# Shaping an antibody interface against UPF0434 protein CMQ85_03870

## The starting design and how it sits

The starting design is an antibody Fv, a paired heavy and light variable domain, modelled against UPF0434 protein CMQ85_03870 from a Gammaproteobacteria bacterium. All structures and outcomes here come from computational prediction, with no assay behind them.

Target: MNKNLLNMLVCPVTKSKLYYNKVSNELISLPARLAFKIKDDIPVMLESEARQIDHDEYEKFKELFLK

Starting design: VH: QVQLQESGPGLVKPSETLSLTCTVSGGSISRGIYYWGWIRQPPGKGLEWIGSITALGSTYYNPSLKSRVTISVDTSKNQFSLKMNSMTAADTAVYYCARLEGLIRLRVENRIHILVAYWGQGTLVTVSS VL: QSALTQPPSVSGAPGQRVAISCTGSSANLGGGSLVHWYQQLPRTAPKLLIYGKDSRYSGVPDRFSGSQSGTSASLVITGLQPEDEADYFCQSNGDDPYTLVFGTGTKVTVL

Here is the predicted structure of the unmutated complex.
Amino acid sequence: MNKNLLNMLVCPVTKSKLYYNKVSNELISLPARLAFKIKDDIPVMLESEARQIDHDEYEKFKELFLK
Amino acid sequence: QVQLQESGPGLVKPSETLSLTCTVSGGSISRGIYYWGWIRQPPGKGLEWIGSITALGSTYYNPSLKSRVTISVDTSKNQFSLKMNSMTAADTAVYYCARLEGLIRLRVENRIHILVAYWGQGTLVTVSS
Amino acid sequence: QSALTQPPSVSGAPGQRVAISCTGSSANLGGGSLVHWYQQLPRTAPKLLIYGKDSRYSGVPDRFSGSQSGTSASLVITGLQPEDEADYFCQSNGDDPYTLVFGTGTKVTVL
Repeated sequence: MNKNLLNMLVCPVTKSKLYYNKVSNELISLPARLAFKIKDDIPVMLESEARQIDHDEYEKFKELFLK
Repeated sequence: QVQLQESGPGLVKPSETLSLTCTVSGGSISRGIYYWGWIRQPPGKGLEWIGSITALGSTYYNPSLKSRVTISVDTSKNQFSLKMNSMTAADTAVYYCARLEGLIRLRVENRIHILVAYWGQGTLVTVSS
Repeated sequence: QSALTQPPSVSGAPGQRVAISCTGSSANLGGGSLVHWYQQLPRTAPKLLIYGKDSRYSGVPDRFSGSQSGTSASLVITGLQPEDEADYFCQSNGDDPYTLVFGTGTKVTVL
């Protein structure tokens, strides 16, 4: 994921910053507890197509992305 | 799950103004970055986008209809509305309200490939004397 | 604003393949606007079927596929089922990216 593009994106639900998870190739919204997939280098930022993040995964992402 | 419901008169006389309201439930108009739209379909014919509005009141209109269309939003009632002046028989159609979404969302609004994510049930409006 | 052009109708027997074209101009499809597709079953509102040229919306069977190149896009239904009998509309954005332009619509008939 290009860092300049990532900084230009916002969560469509909360308007918050997004974090890139390299392992799953997803954009993570921590306030929304949503993960947005990237297909053919296009972020899919439709709320209904987003994956829900459960509590354990959420805590893992907090540790990874928030110090 | 977000749901949209159109309300308003089913019959309008020629030259009069159509007034429709869309009530949004299961979600908030103020939440997220969405476009709240009106789309119509004459019986047995295709779809025509009328216009859209954001929670902050920015409007976008079909150029062919712009001169007689006003779309408004009332976030406190979780509603948005359509007014269309000077109705004629050609305006007889099913009117849908809708939530429109961009495929990509950037901090600066530009190329976002807008689509219709959710549709209301539609309401038939007949223009007849 | 010009509607996107679709054939008025296509038909096929159950199990067959049908294809629906969607032709635009340099101002919309040729200008990089991605095509989306909607299915409208009789007496119902349209629903999103394919987005971003080739992505299936959640719950859409994999017998539906989309593609886009140049000023044209295509929706393909393989293994045609009786429940696929519906109207199908393509949609893009116009010169102004905040406007929506629909195709003329295609009725799919299952023989």

Numbering is sequential along each chain, not by an antibody scheme. CDR-H3 lies across the target's hydrophobic I42–L46 stretch and reaches N7–V10. CDR-H1 meets target P12–K15, while heavy-chain Y34 and R99 engage target E47. Light-chain Y51 and CDR-L2 add polar contacts with target K39, S48 and E49.

Each mutant is compared with the baseline, the best design so far.

## The CDR-H1 edge and the light chain

Heavy-chain R31 grazes target V13, and light-chain L34 grazes target I42. Does heavy-chain R31I with light-chain L34T leave binding intact?

Result: No, predicted binding is impaired, and the mutant cannot be placed reliably. Such faint original contacts do little to explain the loss.

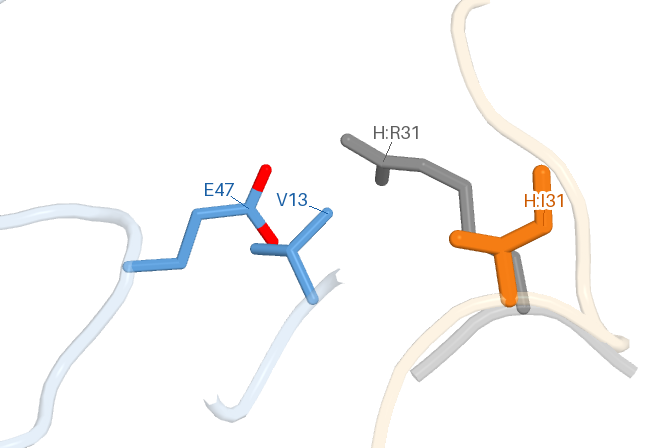
Heavy-chain R31I near target V13 and E47, with the old side chain gray, the new one orange and target residues blue. In every panel, a dashed line is a polar contact in that particular model; the text goes by what most predictions agree on, which may be fewer bonds.

Heavy-chain G32 makes a backbone hydrogen bond with target V13, and light-chain S55 hydrogen-bonds to target K39. Does heavy-chain G32Y with light-chain S55Y affect binding at all?

Result: Yes, it is predicted to weaken it, and no dependable pose emerges. Either ring may crowd a close polar contact made by a small residue.

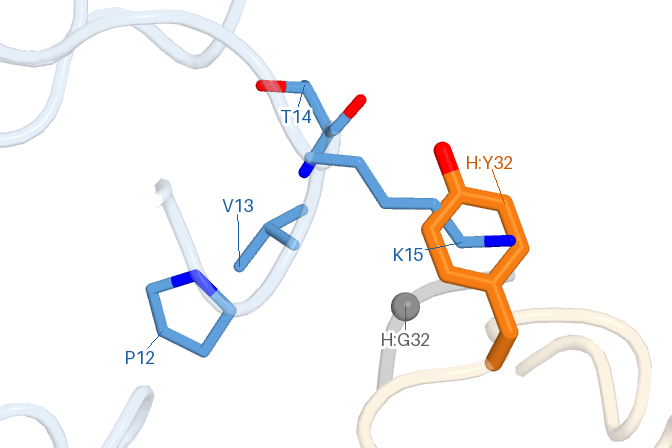
Heavy-chain G32Y, overlaid on the baseline pose, near target P12, V13, T14 and K15.

Is it worth reversing the charge beside target V13 with heavy-chain R31E alone?

Result: Not for binding; no real change is expected. Heavy-chain E31 brushes target V13 and K15, and the backbone of heavy-chain S30 gains a hydrogen bond to that lysine. CDR-H3 gains some contacts and loses others. The arginine's charge appears dispensable, and the baseline stays.

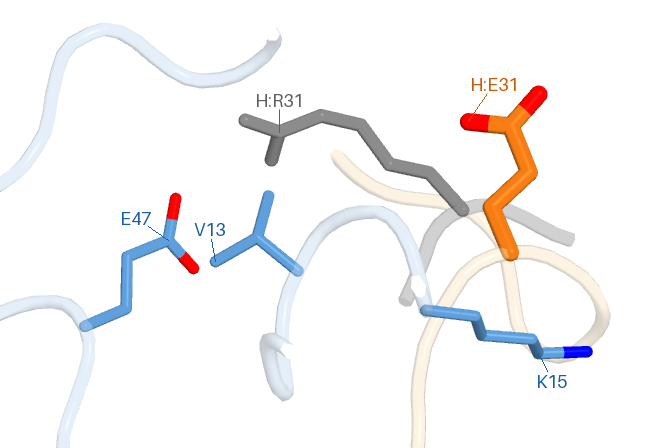
Heavy-chain R31E near target V13, K15 and E47.

## CDR-H3 and the loops around it

In the heavy chain, G32 bonds to target V13, I104 rests on target I42 and P43, E101 skims target L46 and E47, and Y118 skims target S48. Does G32I/E101W/I104W/Y118H leave binding intact?

Result: No, modelled binding suffers and the pose is uncertain. The tryptophans may be too bulky, or the loop may need glycine's flexibility; the effects cannot be separated.

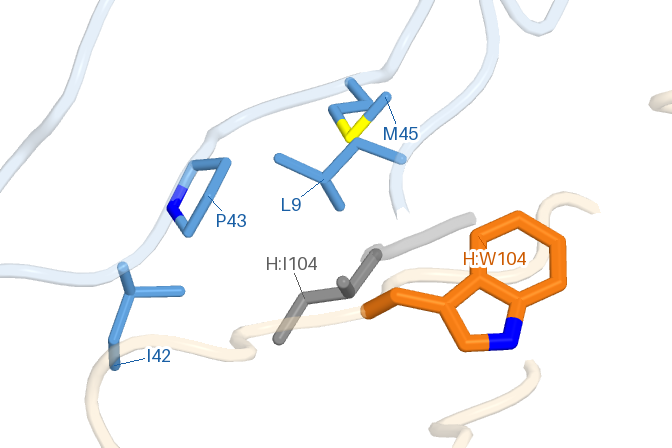
Heavy-chain I104W, overlaid on the baseline pose, near target L9, I42, P43 and M45.

Heavy-chain R99 forms a salt bridge with target E47, and heavy-chain L103 lies against target I42, V44 and L46. Light-chain D54 pairs with target K39, close to target D40. Does heavy-chain G32I/R99D/L103M with light-chain D54E do anything to binding?

Result: Yes, predicted binding weakens, with no trustworthy placement. Aspartate would turn attraction to target E47 into repulsion, one plausible cause among several.

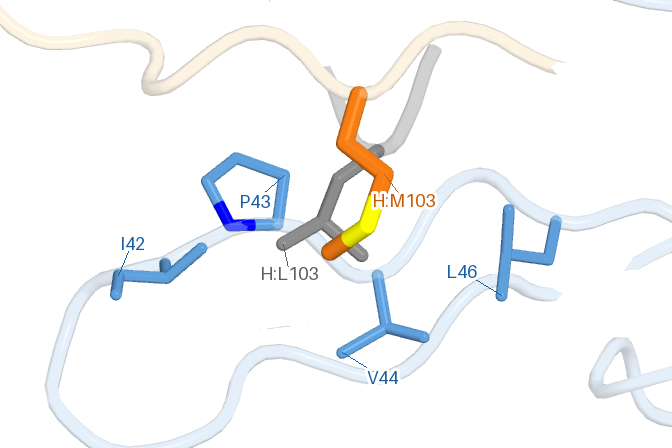
Heavy-chain L103M, overlaid on the baseline pose, near target I42, P43, V44 and L46.

Is heavy-chain R31K/R99Y/L103Y with light-chain S55E worthwhile? The old residues touch target V13, E47, the I42–L46 stretch and K39, respectively.

Result: Probably not; binding is predicted to fall, and the complex is poorly defined. Tyrosine cannot replace the salt bridge, and a ring may fit badly where leucine sat.

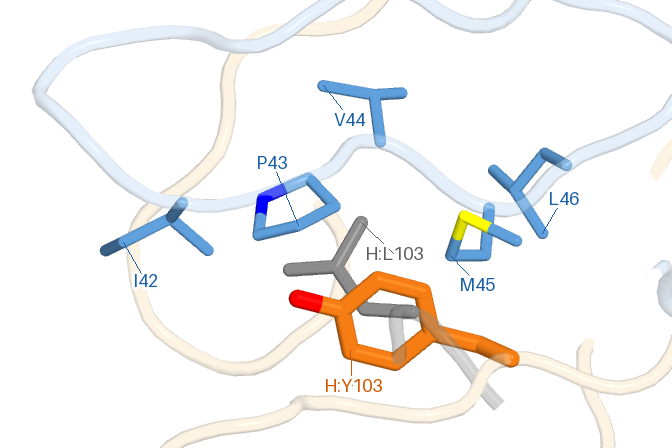
Heavy-chain L103Y near target I42, P43, V44, M45 and L46.

Heavy-chain Y34 hydrogen-bonds to target E47. Does binding survive heavy-chain R31F/Y34N/I104T with light-chain S55G, which also alters residues facing target V13, I42, P43 and K39?

Result: Not intact; the prediction is worse and offers no firm pose. Asparagine may fall short of the glutamate, threonine offers less nonpolar surface, and glycine lacks serine's hydroxyl.

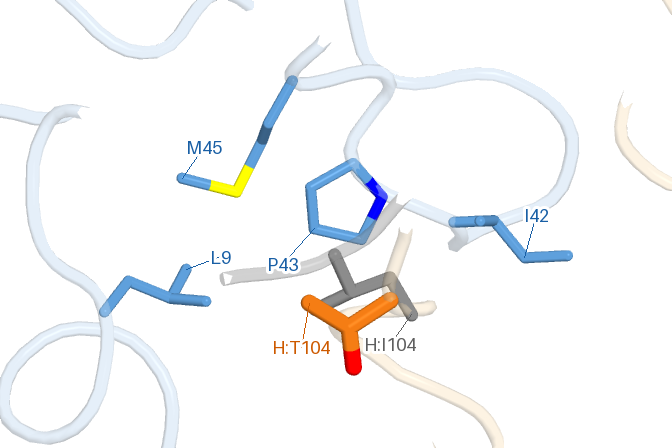
Heavy-chain I104T, overlaid on the baseline pose, near target L9, I42, P43 and M45.

Heavy-chain R105 bonds to the backbone of target V10 and leans on M45, while heavy-chain R107 engages target N7, M8 and V10. Does heavy-chain R31K/L103I/R105Y/R107F, which also changes the V13 and I42–L46 contacts, matter for binding?

Result: Yes, weaker binding is expected, with the placement unresolved. Phenylalanine cannot donate a side-chain hydrogen bond, and isoleucine branches differently from leucine, but no single substitution can be blamed.

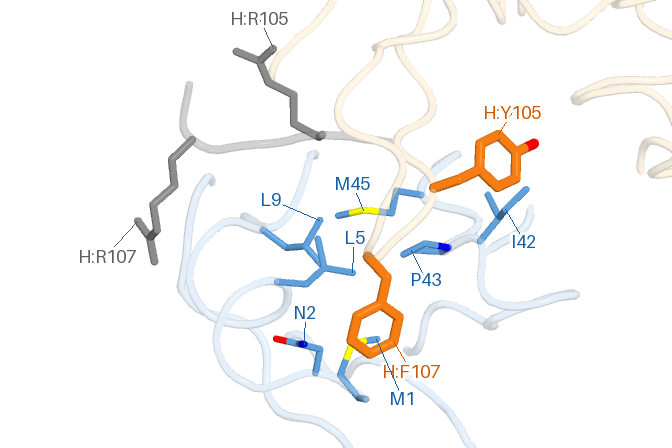
Heavy-chain R107F and R105Y, overlaid on the baseline pose, near target M1, N2, L5, L9, I42, P43 and M45.

Heavy-chain I33 meets target P12 and K15, and heavy-chain L106 covers target M8 and L9. Is heavy-chain R31L/I33V/L106T/Y118F worth making, given also its light contacts with target V13 and S48?

Result: Probably not; predicted binding drops and the pose is unreliable. A smaller, more polar residue at heavy-chain 106 may cover the hydrophobic surface poorly.

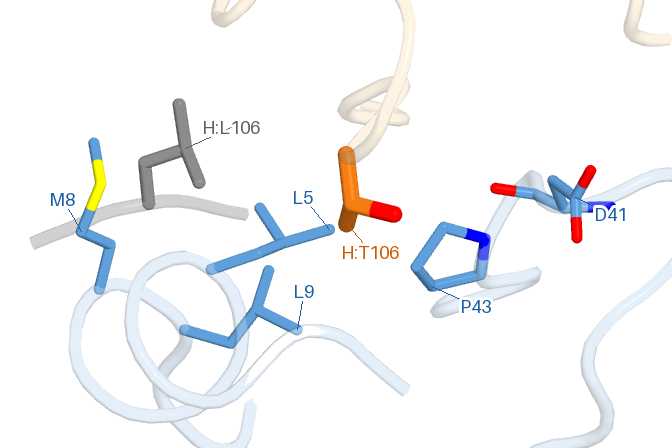
Heavy-chain L106T, overlaid on the baseline pose, near target L5, M8, L9, D41 and P43.

## The heavy-chain loops

Heavy-chain I33 bonds to the backbone of target P12 and rests against K15; heavy-chain E109 has no lasting contact. Does I33T/E109K leave binding intact?

Result: Yes, and it is predicted to improve it, so both substitutions enter the baseline. Heavy-chain T33 keeps the backbone bond and settles against target P12. Heavy-chain Y34 also engages that proline, and heavy-chain S30 bonds to target K15. Heavy-chain K109 makes no lasting contact, and CDR-H3 loses some contacts with target I42, V44 and M45. Better seating of CDR-H1 may explain the gain, though neither substitution is tested alone.

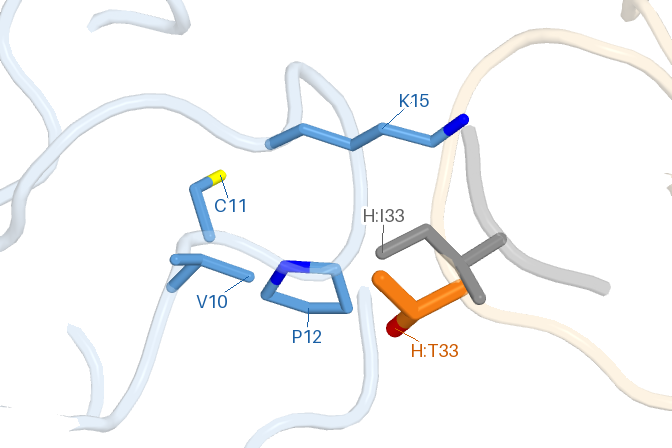
Heavy-chain I33T near target V10, C11, P12 and K15.

Heavy-chain T54, in CDR-H2, stays clear of the target. Does T54L do anything to binding?

Result: Not really; it is predicted to be neutral. Leucine also stays clear, so its added nonpolar surface presumably finds no partner. The baseline keeps threonine.

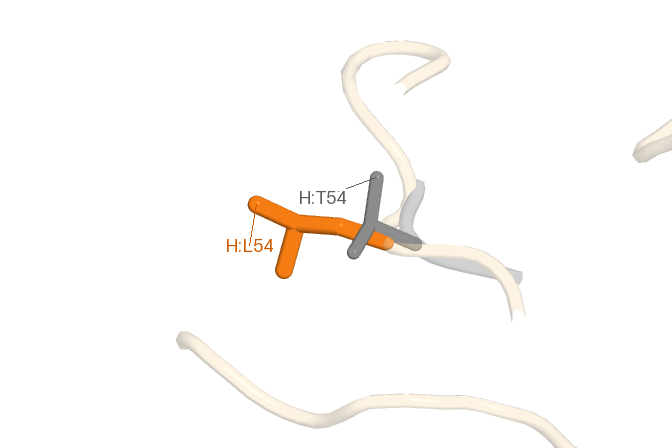
Heavy-chain T54L, with no target residue close enough to draw.

In this baseline, heavy-chain L106 nestles among target M1, L5, L6, D41 and P43, with a backbone bond to D41. Is L106R worth it?

Result: Probably not; binding is predicted to fall sharply, and no credible pose remains. Despite the nearby aspartate, the site is largely hydrophobic, and burying a charge there is likely costly.

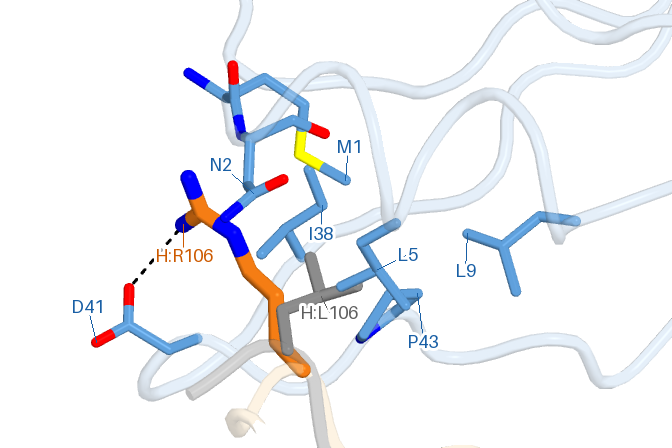
Heavy-chain L106R near target M1, N2, L5, L9, I38, D41 and P43.

Heavy-chain R31 now brushes target V13, T14 and K15. Does R31S leave binding intact?

Result: Yes, modelled binding improves, and serine joins the baseline. It brushes the same residues, so contacts do not explain the gain. Removing a positive charge near target K15 is tempting as a reason, but glutamate gave no gain on the starting design. Small size may matter more.

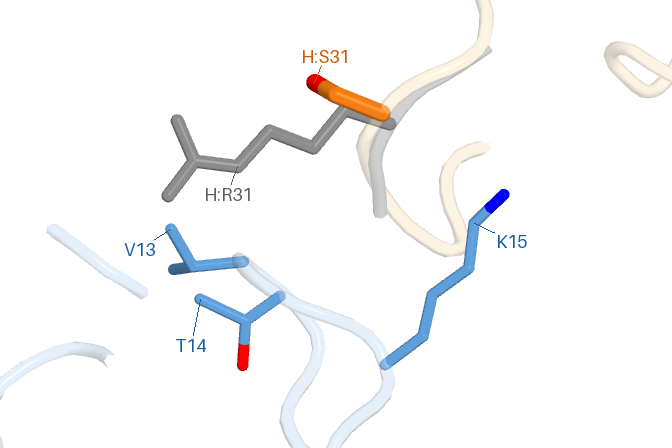
Heavy-chain R31S near target V13, T14 and K15.

The backbone of heavy-chain S30 bonds to target K15, and heavy-chain G32 skims target P12, V13 and K15. Does S30A/G32L change binding at all?

Result: Yes, it greatly weakens predicted binding and leaves the pose in doubt. Alanine could still make a backbone bond, so suspicion falls on the leucine. Tyrosine and isoleucine here also appear in poorer mutants, suggesting a need for glycine, although none is tested alone.

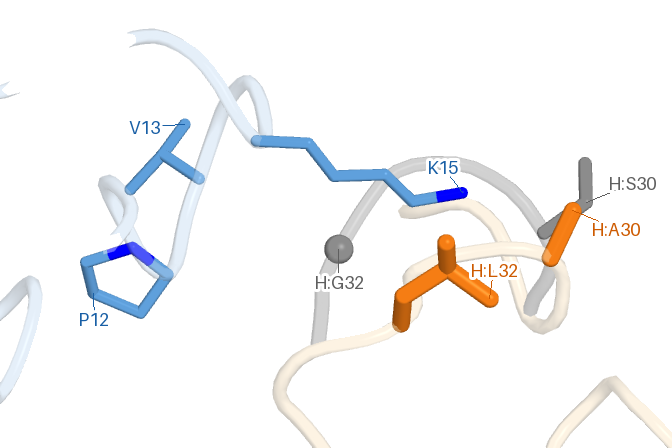
Heavy-chain G32L and S30A, overlaid on the baseline pose, near target P12, V13 and K15.

Heavy-chain L103 contacts target I42 and L46, and heavy-chain L115 also presses on that leucine. Is L103V/L115I a worthwhile exchange?

Result: Probably not; a large loss is predicted, without a convincing pose. Both replacements are hydrophobic but branch closer to the backbone, and valine is shorter. The patch probably demands the right shape as well as nonpolar chemistry.

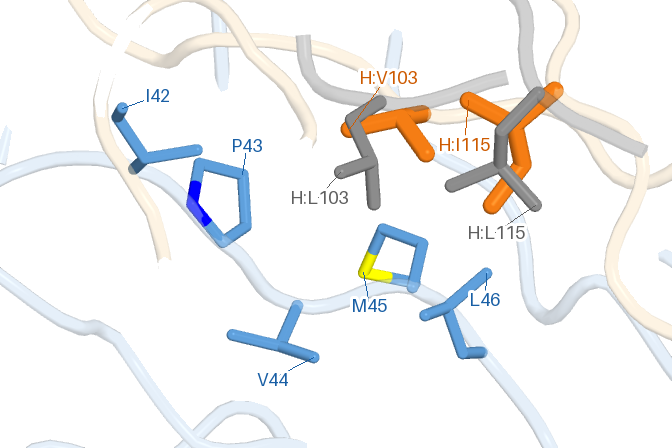
Heavy-chain L103V and L115I near target I42, P43, V44, M45 and L46.

## CDR-H3 and the light-chain loops

Neither heavy-chain G102 nor light-chain P97 consistently touches the target. Does heavy-chain G102Y with light-chain P97S leave binding intact?

Result: Yes, and predicted binding improves greatly; both are carried forward. Heavy-chain Y102 lies against target M45 and forms a backbone bond with it, while light-chain S97 stays out of contact. Heavy-chain Y34 shifts to the backbone of target M45 and E47, and contacts from heavy-chain T33 to target P12 and R105 to target I42 loosen. Covering methionine with an aromatic ring is a plausible benefit, but the serine could contribute indirectly.

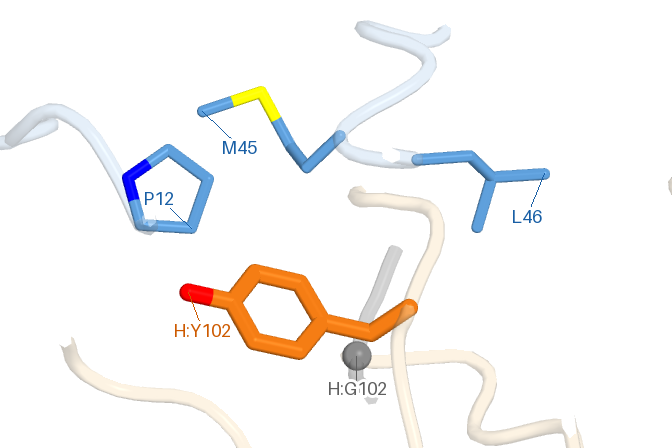
Heavy-chain G102Y near target P12, M45 and L46.

Heavy-chain R105 now only grazes target D41; heavy-chain I114 and light-chain L29 and N93 have no persistent contact. Does heavy-chain R105L/I114L with light-chain L29I/N93W affect binding?

Result: Yes, it is predicted to strengthen it, and the mutant becomes the baseline. Heavy-chain L105 skims target D41 and I42, and the other new residues remain out of contact. Heavy-chain I104 and L106 gain packing against target P43 and D41, respectively, while heavy-chain Y34 returns to its earlier bond with target E47. The loop may be better seated, but no substitution can claim the credit.

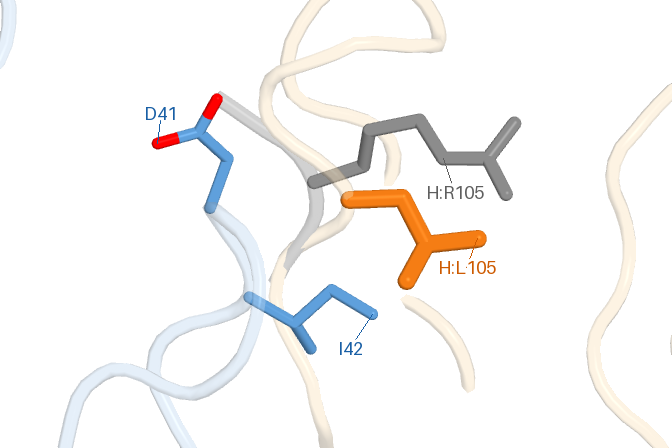
Heavy-chain R105L near target D41 and I42.

Heavy-chain L105 skims target D41 and I42, while light-chain Y57 hydrogen-bonds to target S48 and rests on E49. Is heavy-chain L105W with light-chain Y57F worth it?

Result: Probably not; binding is predicted to fall steeply. The tryptophan gains packing against target I42, but heavy-chain I104 loses target P43 and M45. The phenylalanine still touches target S48 and E49 but cannot make the hydrogen bond. Either a displaced loop or the missing hydroxyl could be responsible.

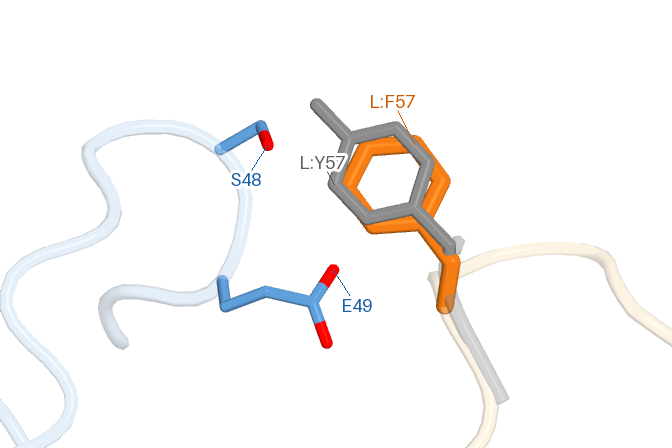
Light-chain Y57F near target S48 and E49.

## The assembled interface

The best design carries heavy-chain R31S/I33T/G102Y/R105L/E109K/I114L and light-chain L29I/N93W/P97S. It is predicted to bind far better than the start, with a confidently modelled interface.

Final design: VH: QVQLQESGPGLVKPSETLSLTCTVSGGSISSGTYYWGWIRQPPGKGLEWIGSITALGSTYYNPSLKSRVTISVDTSKNQFSLKMNSMTAADTAVYYCARLEYLILLRVKNRIHLLVAYWGQGTLVTVSS VL: QSALTQPPSVSGAPGQRVAISCTGSSANIGGGSLVHWYQQLPRTAPKLLIYGKDSRYSGVPDRFSGSQSGTSASLVITGLQPEDEADYFCQSWGDDSYTLVFGTGTKVTVL

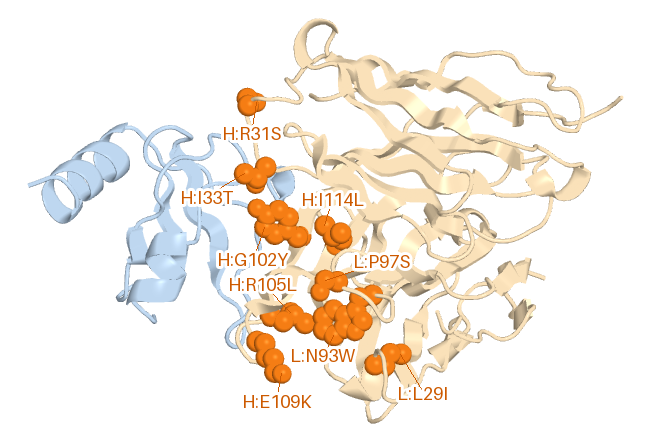
The final complex, with the target pale blue, the binder pale orange and side chains that differ from the start as orange spheres.

## What this target wants

The predictions favor a closely fitted hydrophobic CDR-H3. In the heavy chain, that means tyrosine at 102 against target M45, leucines at 103 and 115 over the I42–L46 stretch, isoleucine at 104 on P43 and M45, and leucine at 106 beside L5 and P43. Backbone bonds from heavy-chain 102, 104 and 106 align the loop with the target.

The favored design surrounds this core with polar partners. Heavy-chain R99 and Y34 meet target E47, and heavy-chain R107 pairs with target D41. Light-chain D54 and S55 hold target K39, light-chain Y57 bonds to target S48, and light-chain Y51 and S58 engage target E49. Beside target P12–K15, the predictions favor a compact heavy-chain S31, G32 and T33.

The clearest thing to avoid is arginine at heavy-chain 106. Evidence from combined substitutions also argues against bulk at heavy-chain 32, tryptophan at 105, reshaping the leucines at 103 and 115, and removing the partners of target E47 and S48.